Q: What is the target, and where does the binder sit?

A: It is 6-phosphogluconolactonase from Gammaproteobacteria, an enzyme of the pentose phosphate pathway. A 70-residue minibinder lies across a site made mostly of helices and loops, with both nonpolar and charged side chains. Every structure and binding effect here is a computer prediction, not a measurement.

Q: The target's sequence is: MINQHLYKTKAELYQNVAEFCAQKLTHSLQQHNQASFIVPGGTTPAPVFDLLSKSDLDWSNITIAPSDERWLDSHHASSNEKLIRQTLLIHQASSAQFIGMKSEHKRAKDAQQQCSDRYEQIPTPYDVVMLGMGPDGHFASLFSGSEPIQQALDSHGEKSCIAINATGCKVAGEYTERMSMTLSAFLNSRHIILLFTGEEKLAIFEKAKQINDSSQLPICALIHQNKVPVDLFWAP

The starting binder, our initial baseline, is: MPKYGNKEDWDPDLLALVEAWADSDLDLAEVYEAFGDYLKEKQGPEVEEEFLSALLDMKAEREAERRRRQ

Here is the predicted structure of the unmutated complex.
């Protein structure tokens, strides 16, 4: 049930993802006079964000918000908010509304309810949700073995945002205190884009198609659901 | 700590490329592969994020300097 868009080059990938996002956002703006765009951090989406920032969209009626965040000051080099502001909220897209996850709370867990409340301001269903995937099959900050991953992957959960403790999850790296949207929040959307590159991640995706076990590979929860169309965009 | 936090420690050719990019109309997508050539070894996603953040900071600084001269 996943539409796959496989490209020979990263340049083709970036251009086609940007065009797909712009087409879906344009449709939502035409139908509802507003749109919401949920975006990840990381180095793979940055070129896509830069291309999109120059698109001739009615950006002042678009709300942009991260799918997840490292619990770091918003000027930190590893802040997803910093990346989004530097690559997407520029040029034409500088007029878009932004709703972030990081607040002045010292601990993500203490900010969880306020973050969920803030996310209620975002138009739903979310019009476009862009997500990457890690080599361990995580998406957003929903790492296998993290706390409380079972609650975060509950498709019937009511919280939009949940604090994640990824201590012990090697792929999470140094910054293990996270805030993430939940699976149930992502499933309250019109379109989900999976964006990743390289043969290793494609092999993990193919494995996840076969094994339907979100406790082992969290991405299985997106692959095997039928509520929201998912489009994979990939290049080597 | 961050490998790319101090521009005086950068390869001079890389710094010149970033400054030329900042003075151009080229998209990040058009130049990103060339900047990747200066990451001479795979060092993991955190180092790549720090590199990207430093590139973007430098571009923004260069653009601000140009606006002050106009």
């Amino acid at each position: 049930m996943i539409n796959q868009h496989l490209y020979k080059t990263k340049a083709e990938l970036y251009q086609n993802v940007a065009e797909f996002c712009a087409q879906k956002l344009t449709h939502s703006l035409q139908q509802h006079n507003q749109a919401s765009f949920i975006v990840p951090g990381g180095t793979t989406p940055a070129p896509v964000f830069d291309l999109l920032s120059k698109s001739d969209l009615d950006w002042s009626n678009i709300t942009i918000a991260p799918s997840d965040e490292r619990w770091l000051d918003s000027h930190h080099a590893s802040s997803n908010e910093k990346l989004i502001r530097q690559t997407l909220l520029i040029h034409q897209a500088s007029s878009a509304q932004f709703i972030g996850m990081k607040s002045e709370h010292k601990r993500a867990k203490d900010a969880q309810q306020q973050c969920s409340d803030r996310y209620e301001q975002i138009p739903t269903p979310y019009d476009v949700v862009m997500l990457g995937m890690g080599p361990d099959g995580h998406f957003a900050s929903l790492f296998s073995g993290s706390e409380p991953i079972q609650q975060a992957l509950d498709s019937h959960g009511e919280k939009s945002c949940i604090a994640i403790n990824a201590t012990g999850c090697k792929v999470a790296g140094e910054y293990t205190e996270r805030m993430s949207m939940t699976l149930s929040a992502f499933l309250n959307s019109r379109h989900i884009i999976l964006l990743f590159t390289g043969e290793e991640k494609l092999a993990i995706f193919e494995k996840a198609k076969q094994i339907n076990d979100s406790s082992q590979l969290p991405i299985c929860a997106l692959i095997h659901q039928n509520k929201v169309p998912v489009d994979l965009f990939w290049a080597p | 700590m961050p490998k790319y936090g101090n521009k005086e420690d950068w390869d001079p050719d890389l710094l010149a490329l970033v400054e030329a990019w900042a003075d151009s109309d080229l998209d990040l997508a058009e130049v990103y592969e060339a900047f990747g050539d200066y990451l001479k070894e795979k060092q993991g996603p955190e180092v790549e994020e720090e590199f990207l953040s430093a590139l973007l900071d430098m571009k923004a600084e260069r653009e601000a300097e140009r606006r002050r001269r106009q």

What does Tyr32Ala + Glu48Arg + Leu56Ile do to this binder?

A: Tyr32, in helix 2, rests against the target's Thr43 and Pro47. In helix 3, Glu48 grazes target Thr43 and Leu56 meets target Gln86 and Thr87. The design scores far below the baseline, with no reliable placement on the target. Removing the aromatic ring may leave a gap, but the substitutions cannot be judged separately.

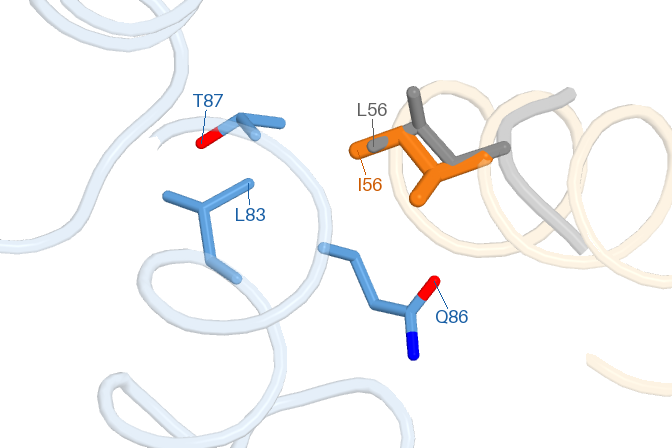
Leu56Ile is shown near Leu83, Gln86 and Thr87, with the old side chain gray, the new one orange and target residues blue. In every panel, a dashed line is a polar contact in that particular model; the text goes by what most predictions agree on, which may be fewer bonds.

Q: What about Ala29Asn + Glu48Arg + Asp57Ser?

A: Ala29, in helix 2, touches the target's Tyr14 and Leu51, and Glu48 brushes its Thr43. Asp57, in helix 3, forms a salt bridge with target Lys82 and a hydrogen bond with Gln86. The predicted effect is negative. Asn29 keeps only Tyr14, Arg48 still brushes Thr43, and Ser57 keeps only the hydrogen bond. Binder Asp27 also loses a salt bridge to target Lys54. The lost charge pairs may contribute.

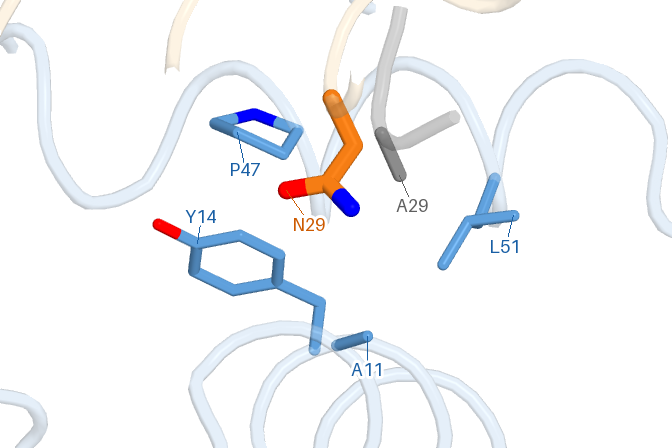
Ala29Asn is shown with target Ala11, Tyr14, Pro47 and Leu51.

Q: And Glu48Leu alone?

A: Glu48 sits at the fringe of target Thr43. The substitution is predicted to diminish binding. Yet Leu48 makes fuller contact with Thr43, and binder Tyr32 gains a hydrogen bond to that residue's backbone, so the contacts do not explain the decline.

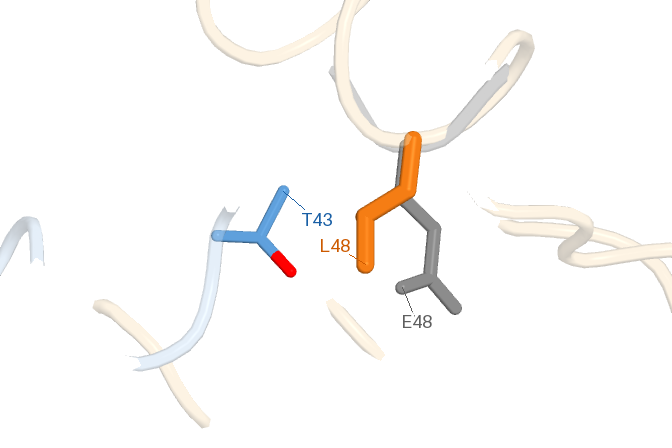
Glu48Leu is shown beside target Thr43.

Q: How does Leu28Tyr + Glu46Ala + Ser53Ile fare?

A: Leu28, in helix 2, nestles against the target's Ala46, Pro47 and Asp50. In helix 3, Glu46 meets target Gly173 and Glu174, hydrogen bonding to the latter's backbone despite their like charges, while Ser53 touches target Ala77 and hydrogen bonds to Lys82. The predicted effect is strongly negative, and the binding arrangement becomes uncertain. Added bulk at 28 and 53, or the removal of polar groups, could be responsible.

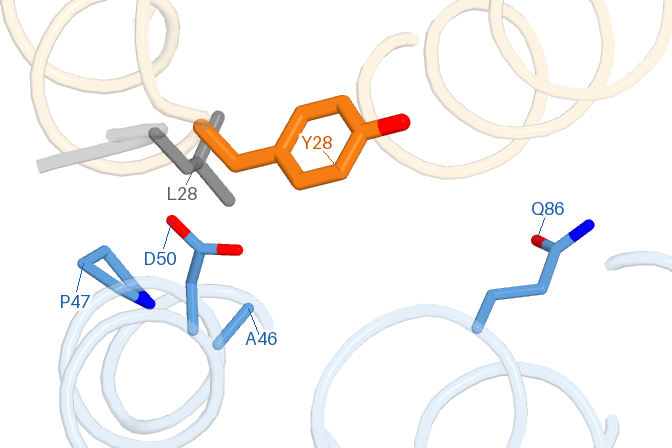
Leu28Tyr is shown with target Ala46, Pro47, Asp50 and Gln86.

Q: What happens with Glu46Arg + Glu48Tyr + Glu49Leu?

A: These helix 3 glutamates face the target's Gly173 and Glu174, its Thr43, and its Arg70, respectively, with Glu49 forming a salt bridge. The design scores far below the baseline, and no dependable complex emerges. Leucine cannot pair with Arg70, which may be part of the cost.

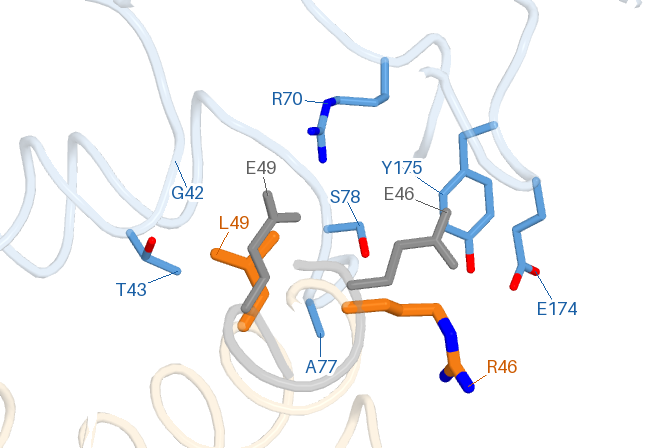
Glu49Leu and Glu46Arg are shown with target residues including Thr43, Arg70 and Glu174.

Q: What does Leu56Phe do?

A: Leu56 lies against target Gln86 and Thr87. The predicted effect is negative. Phe56 keeps the same partners, so the contacts give no clear cause, though a broad, rigid ring may fit less comfortably.

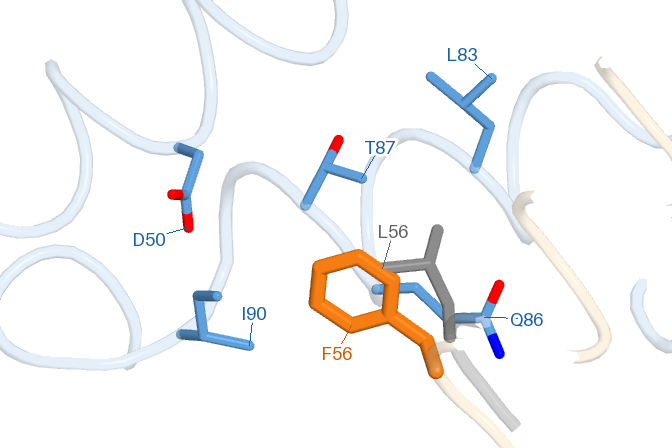
Leu56Phe is shown with target Asp50, Leu83, Gln86, Thr87 and Ile90.

Q: And Asp57Tyr?

A: Asp57 engages target Lys82 and Gln86. This substitution is predicted to diminish binding sharply. Tyr57 finds no lasting partner, binder Glu49 loses its bridge to target Arg70, and binder Ser53 leaves target Ala77. A small acidic side chain here probably helps seat the surrounding helix.

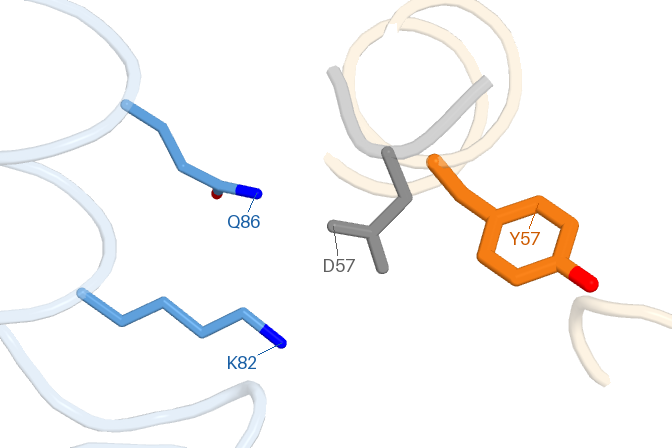
Asp57Tyr is shown with target Lys82 and Gln86.

Q: What about Ser24Glu?

A: Ser24 sits in a binder loop, with no consistent target contact. The design scores above the baseline and replaces it. Glu24 reaches target His91, and the binder's Tyr32 and Val47 form hydrogen bonds with target Thr43. Binder Asp27 loses its bridge to target Lys54 but also its like-charge approach to Asp50, while binder Asp57 loses its bond to target Gln86. The benefit may come from the longer reach or from this wider resettling.

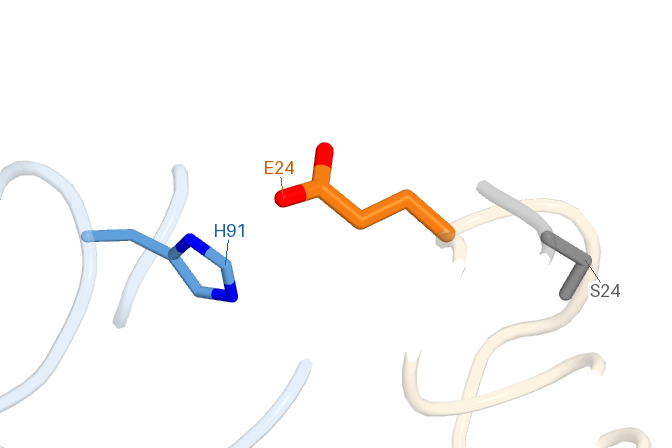
Ser24Glu is shown beside target His91.

Q: With Glu24 in place, how does Trp21Phe + Phe35Tyr + Lys59Arg compare?

A: Trp21, in helix 1, skims target Asp50. Phe35, in helix 2, has no regular target partner, and Lys59, in helix 3, skims target Ile90. The combination is predicted to boost binding and becomes the baseline. Arg59 forms a salt bridge with target Asp50 and a hydrogen bond to the Gln86 backbone, while contacts at 21 and 35 are unchanged. Binder Glu24 now hydrogen bonds to target His91, and Asp57 regains its bond to Gln86. Arginine's branched tip suits engaging several partners, although its contribution is not isolated.

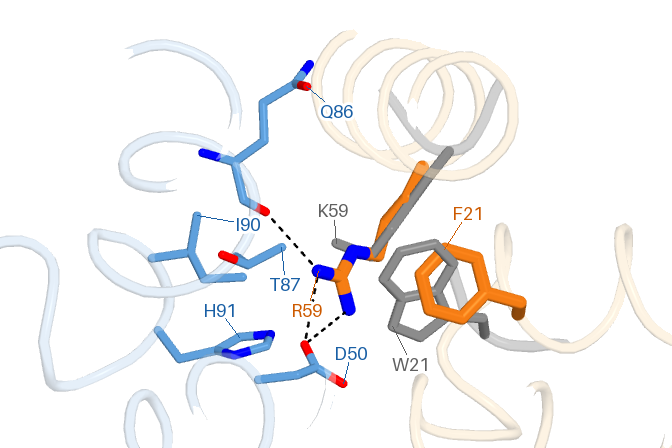
Lys59Arg and Trp21Phe are shown with target Asp50, Gln86, Thr87, Ile90 and His91.

Q: What comes of Asn6Ser + Leu26Ile + Tyr32Met?

A: Asn6 and Leu26 are loop residues without stable target contacts. Tyr32 now touches the target's Tyr14, Thr43 and Pro47, and hydrogen bonds to the Thr43 backbone. The design scores about level with the baseline, which stays. The loop positions remain unengaged, Met32 only grazes Pro47, and binder Glu49 loses its bridge to target Arg70. These losses leave the unchanged result unexplained.

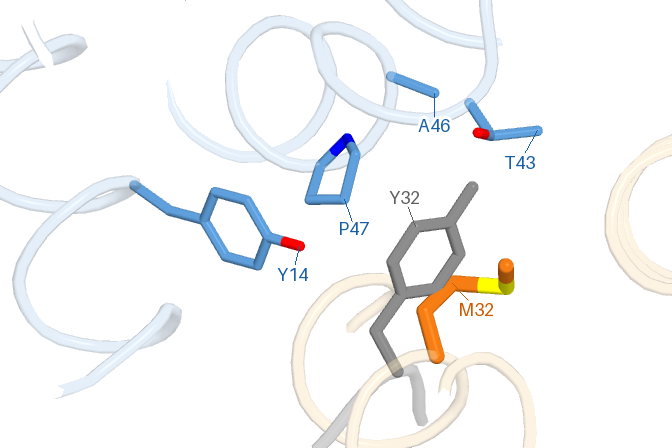
Tyr32Met is shown with target Tyr14, Thr43, Ala46 and Pro47.

Q: And Lys7Glu + Leu26Ile + Gln43Leu?

A: None of these binder residues holds a contact with the target: Lys7 and Leu26 are in loops, and Gln43 is in helix 2. The predicted effect is positive, and all three carry forward. The new side chains do not engage the target either. Elsewhere, the binder's Ala29, Glu33 and Glu46 pick up the target's Leu51, Ala11 and Gly173, respectively, while Tyr32 lets go of Thr43 and Glu24 loses its bond to His91. The effect is probably indirect, perhaps through how the binder's helices settle.

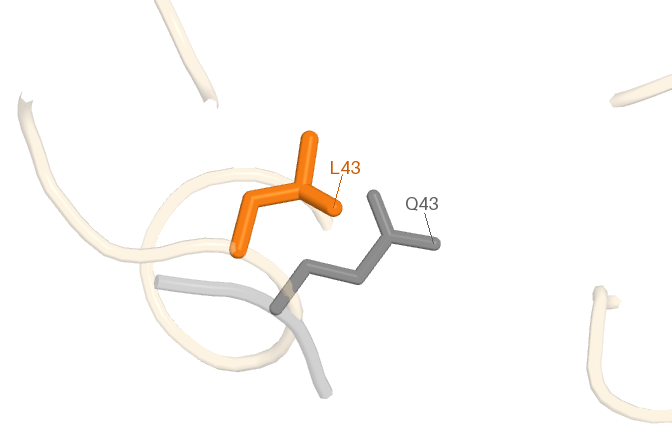
Gln43Leu is shown, with no target residue near enough to draw.

Q: How does Leu28Lys + Glu46Gly + Glu49Ile do?

A: Leu28 covers the target's Ala46, Pro47 and Asp50, Glu46 meets its Gly173 and Glu174, and Glu49 pairs with its Arg70. The design scores far below the baseline and cannot be placed with confidence. It puts a charge on a partly nonpolar patch, adds helix-weakening glycine and removes an acidic partner, any of which could hurt.

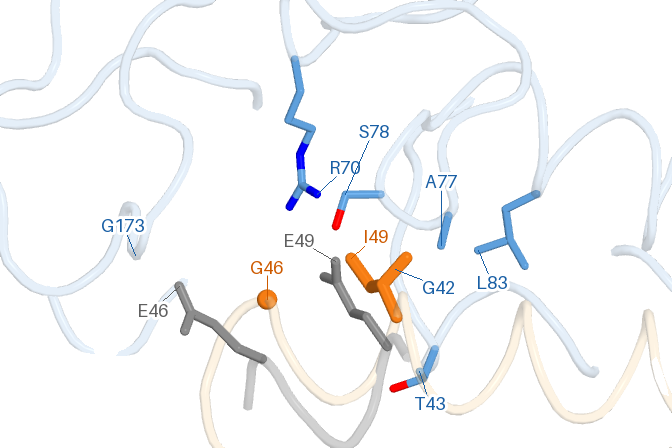
Glu49Ile and Glu46Gly are shown with target residues including Thr43, Arg70 and Gly173.

Q: What about Glu24Gly + Tyr32Met + Val47Ala?

A: Glu24 by now only brushes target His91, Tyr32 lies against target Tyr14 and Pro47, and Val47, in helix 3, has no persistent partner. The predicted effect is roughly neutral, so the baseline stays. Gly24 and Ala47 are unengaged, while Met32 keeps both of tyrosine's partners. Flexible methionine seems able to stand in for the ring.

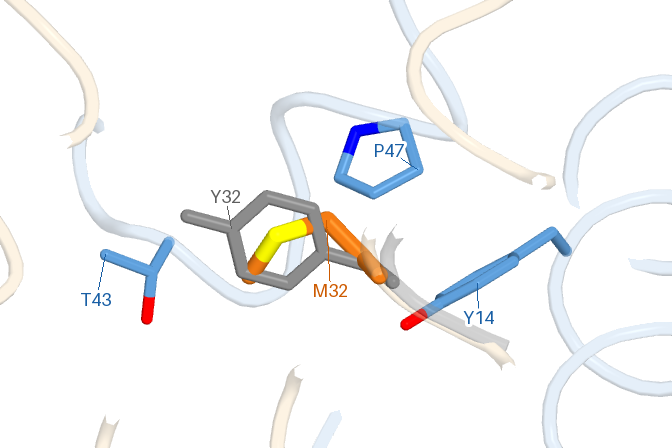
Tyr32Met is shown with target Tyr14, Thr43 and Pro47.

Q: And Tyr32Met + Glu46Arg + Leu56Arg?

A: Tyr32 contacts the target's Tyr14 and Pro47, Glu46 its Gly173 and Glu174, and Leu56 its Gln86 and Thr87. The combination is predicted to diminish binding greatly. The binder shifts, and none of the new residues keeps hold of the target. Binder Leu52 leaves target Leu83, and Ser53 loses its bond to Lys82. Since Met32 is tolerated in other combinations, the arginines are the likelier cause.

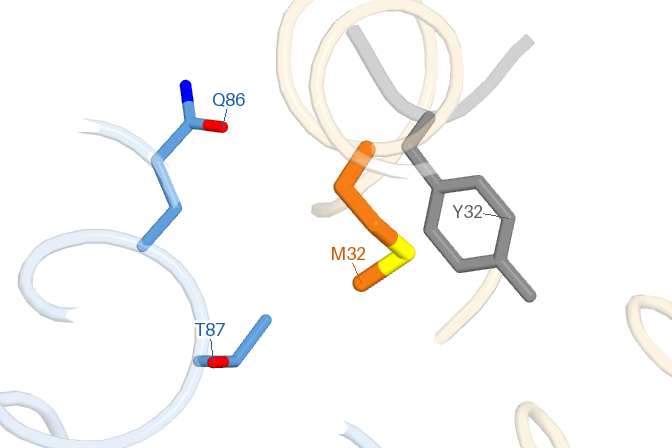
Tyr32Met is shown with target Gln86 and Thr87, the old binder overlaid on the new pose.

Q: What does Tyr32Leu do?

A: Tyr32 spans target Tyr14 and Pro47. The predicted effect is strongly negative. Leu32 keeps only Pro47, and binder Glu46 loses its contacts with target Gly173 and Glu174. Losing Tyr14 is not a sufficient explanation, because one Met32 design does so without penalty. Leucine's branched shape may seat the helix differently.

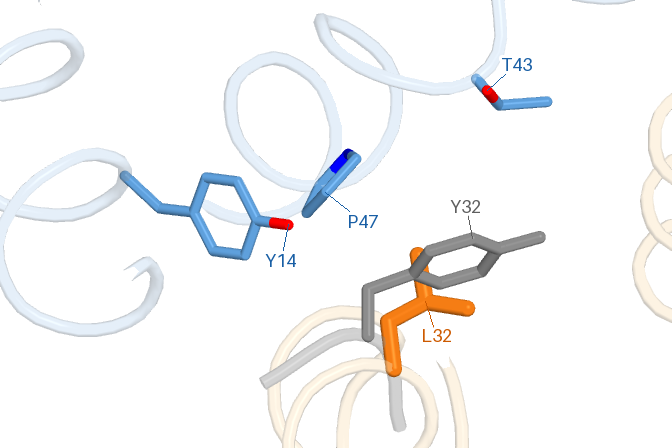
Tyr32Leu is shown with target Tyr14, Thr43 and Pro47.

Q: Which design is best overall?

A: The one carrying Lys7Glu + Trp21Phe + Ser24Glu + Leu26Ile + Phe35Tyr + Gln43Leu + Lys59Arg. It scores far above the starting binder, with a confidently predicted interface.

Its sequence is: MPKYGNEEDWDPDLLALVEAFADEDIDLAEVYEAYGDYLKEKLGPEVEEEFLSALLDMRAEREAERRRRQ

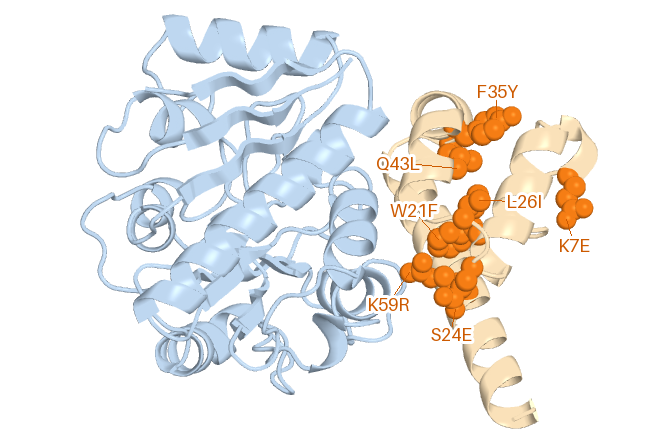
The final complex is shown with the target pale blue, the binder pale orange and the substituted side chains as orange spheres.

Q: What does this target want from a binder?

A: The predictions favor a nonpolar center flanked by matched charges. On binder helix 2, Leu28, a small Ala29 and Tyr32 cover the target's surface around Tyr14, Pro47 and Leu51, with methionine tolerated at 32. Binder Glu33 and Asp37 engage target Lys10. On helix 3, leucines at 52 and 56 meet the target's Thr43, Leu83, Gln86 and Thr87. Acidic Glu49 and Asp57 pair with target Arg70 and Lys82, and Arg59 with target Asp50. Binder Ser53 hydrogen bonds to target Lys82, and Glu46 to the backbone of target Glu174.

The predictions disfavor leucine at 32 or 48, phenylalanine at 56 and tyrosine at 57, each shown by a single substitution. Replacing Leu28, Glu46, Glu49 or Ser53 also looks risky, though that evidence comes only from combinations.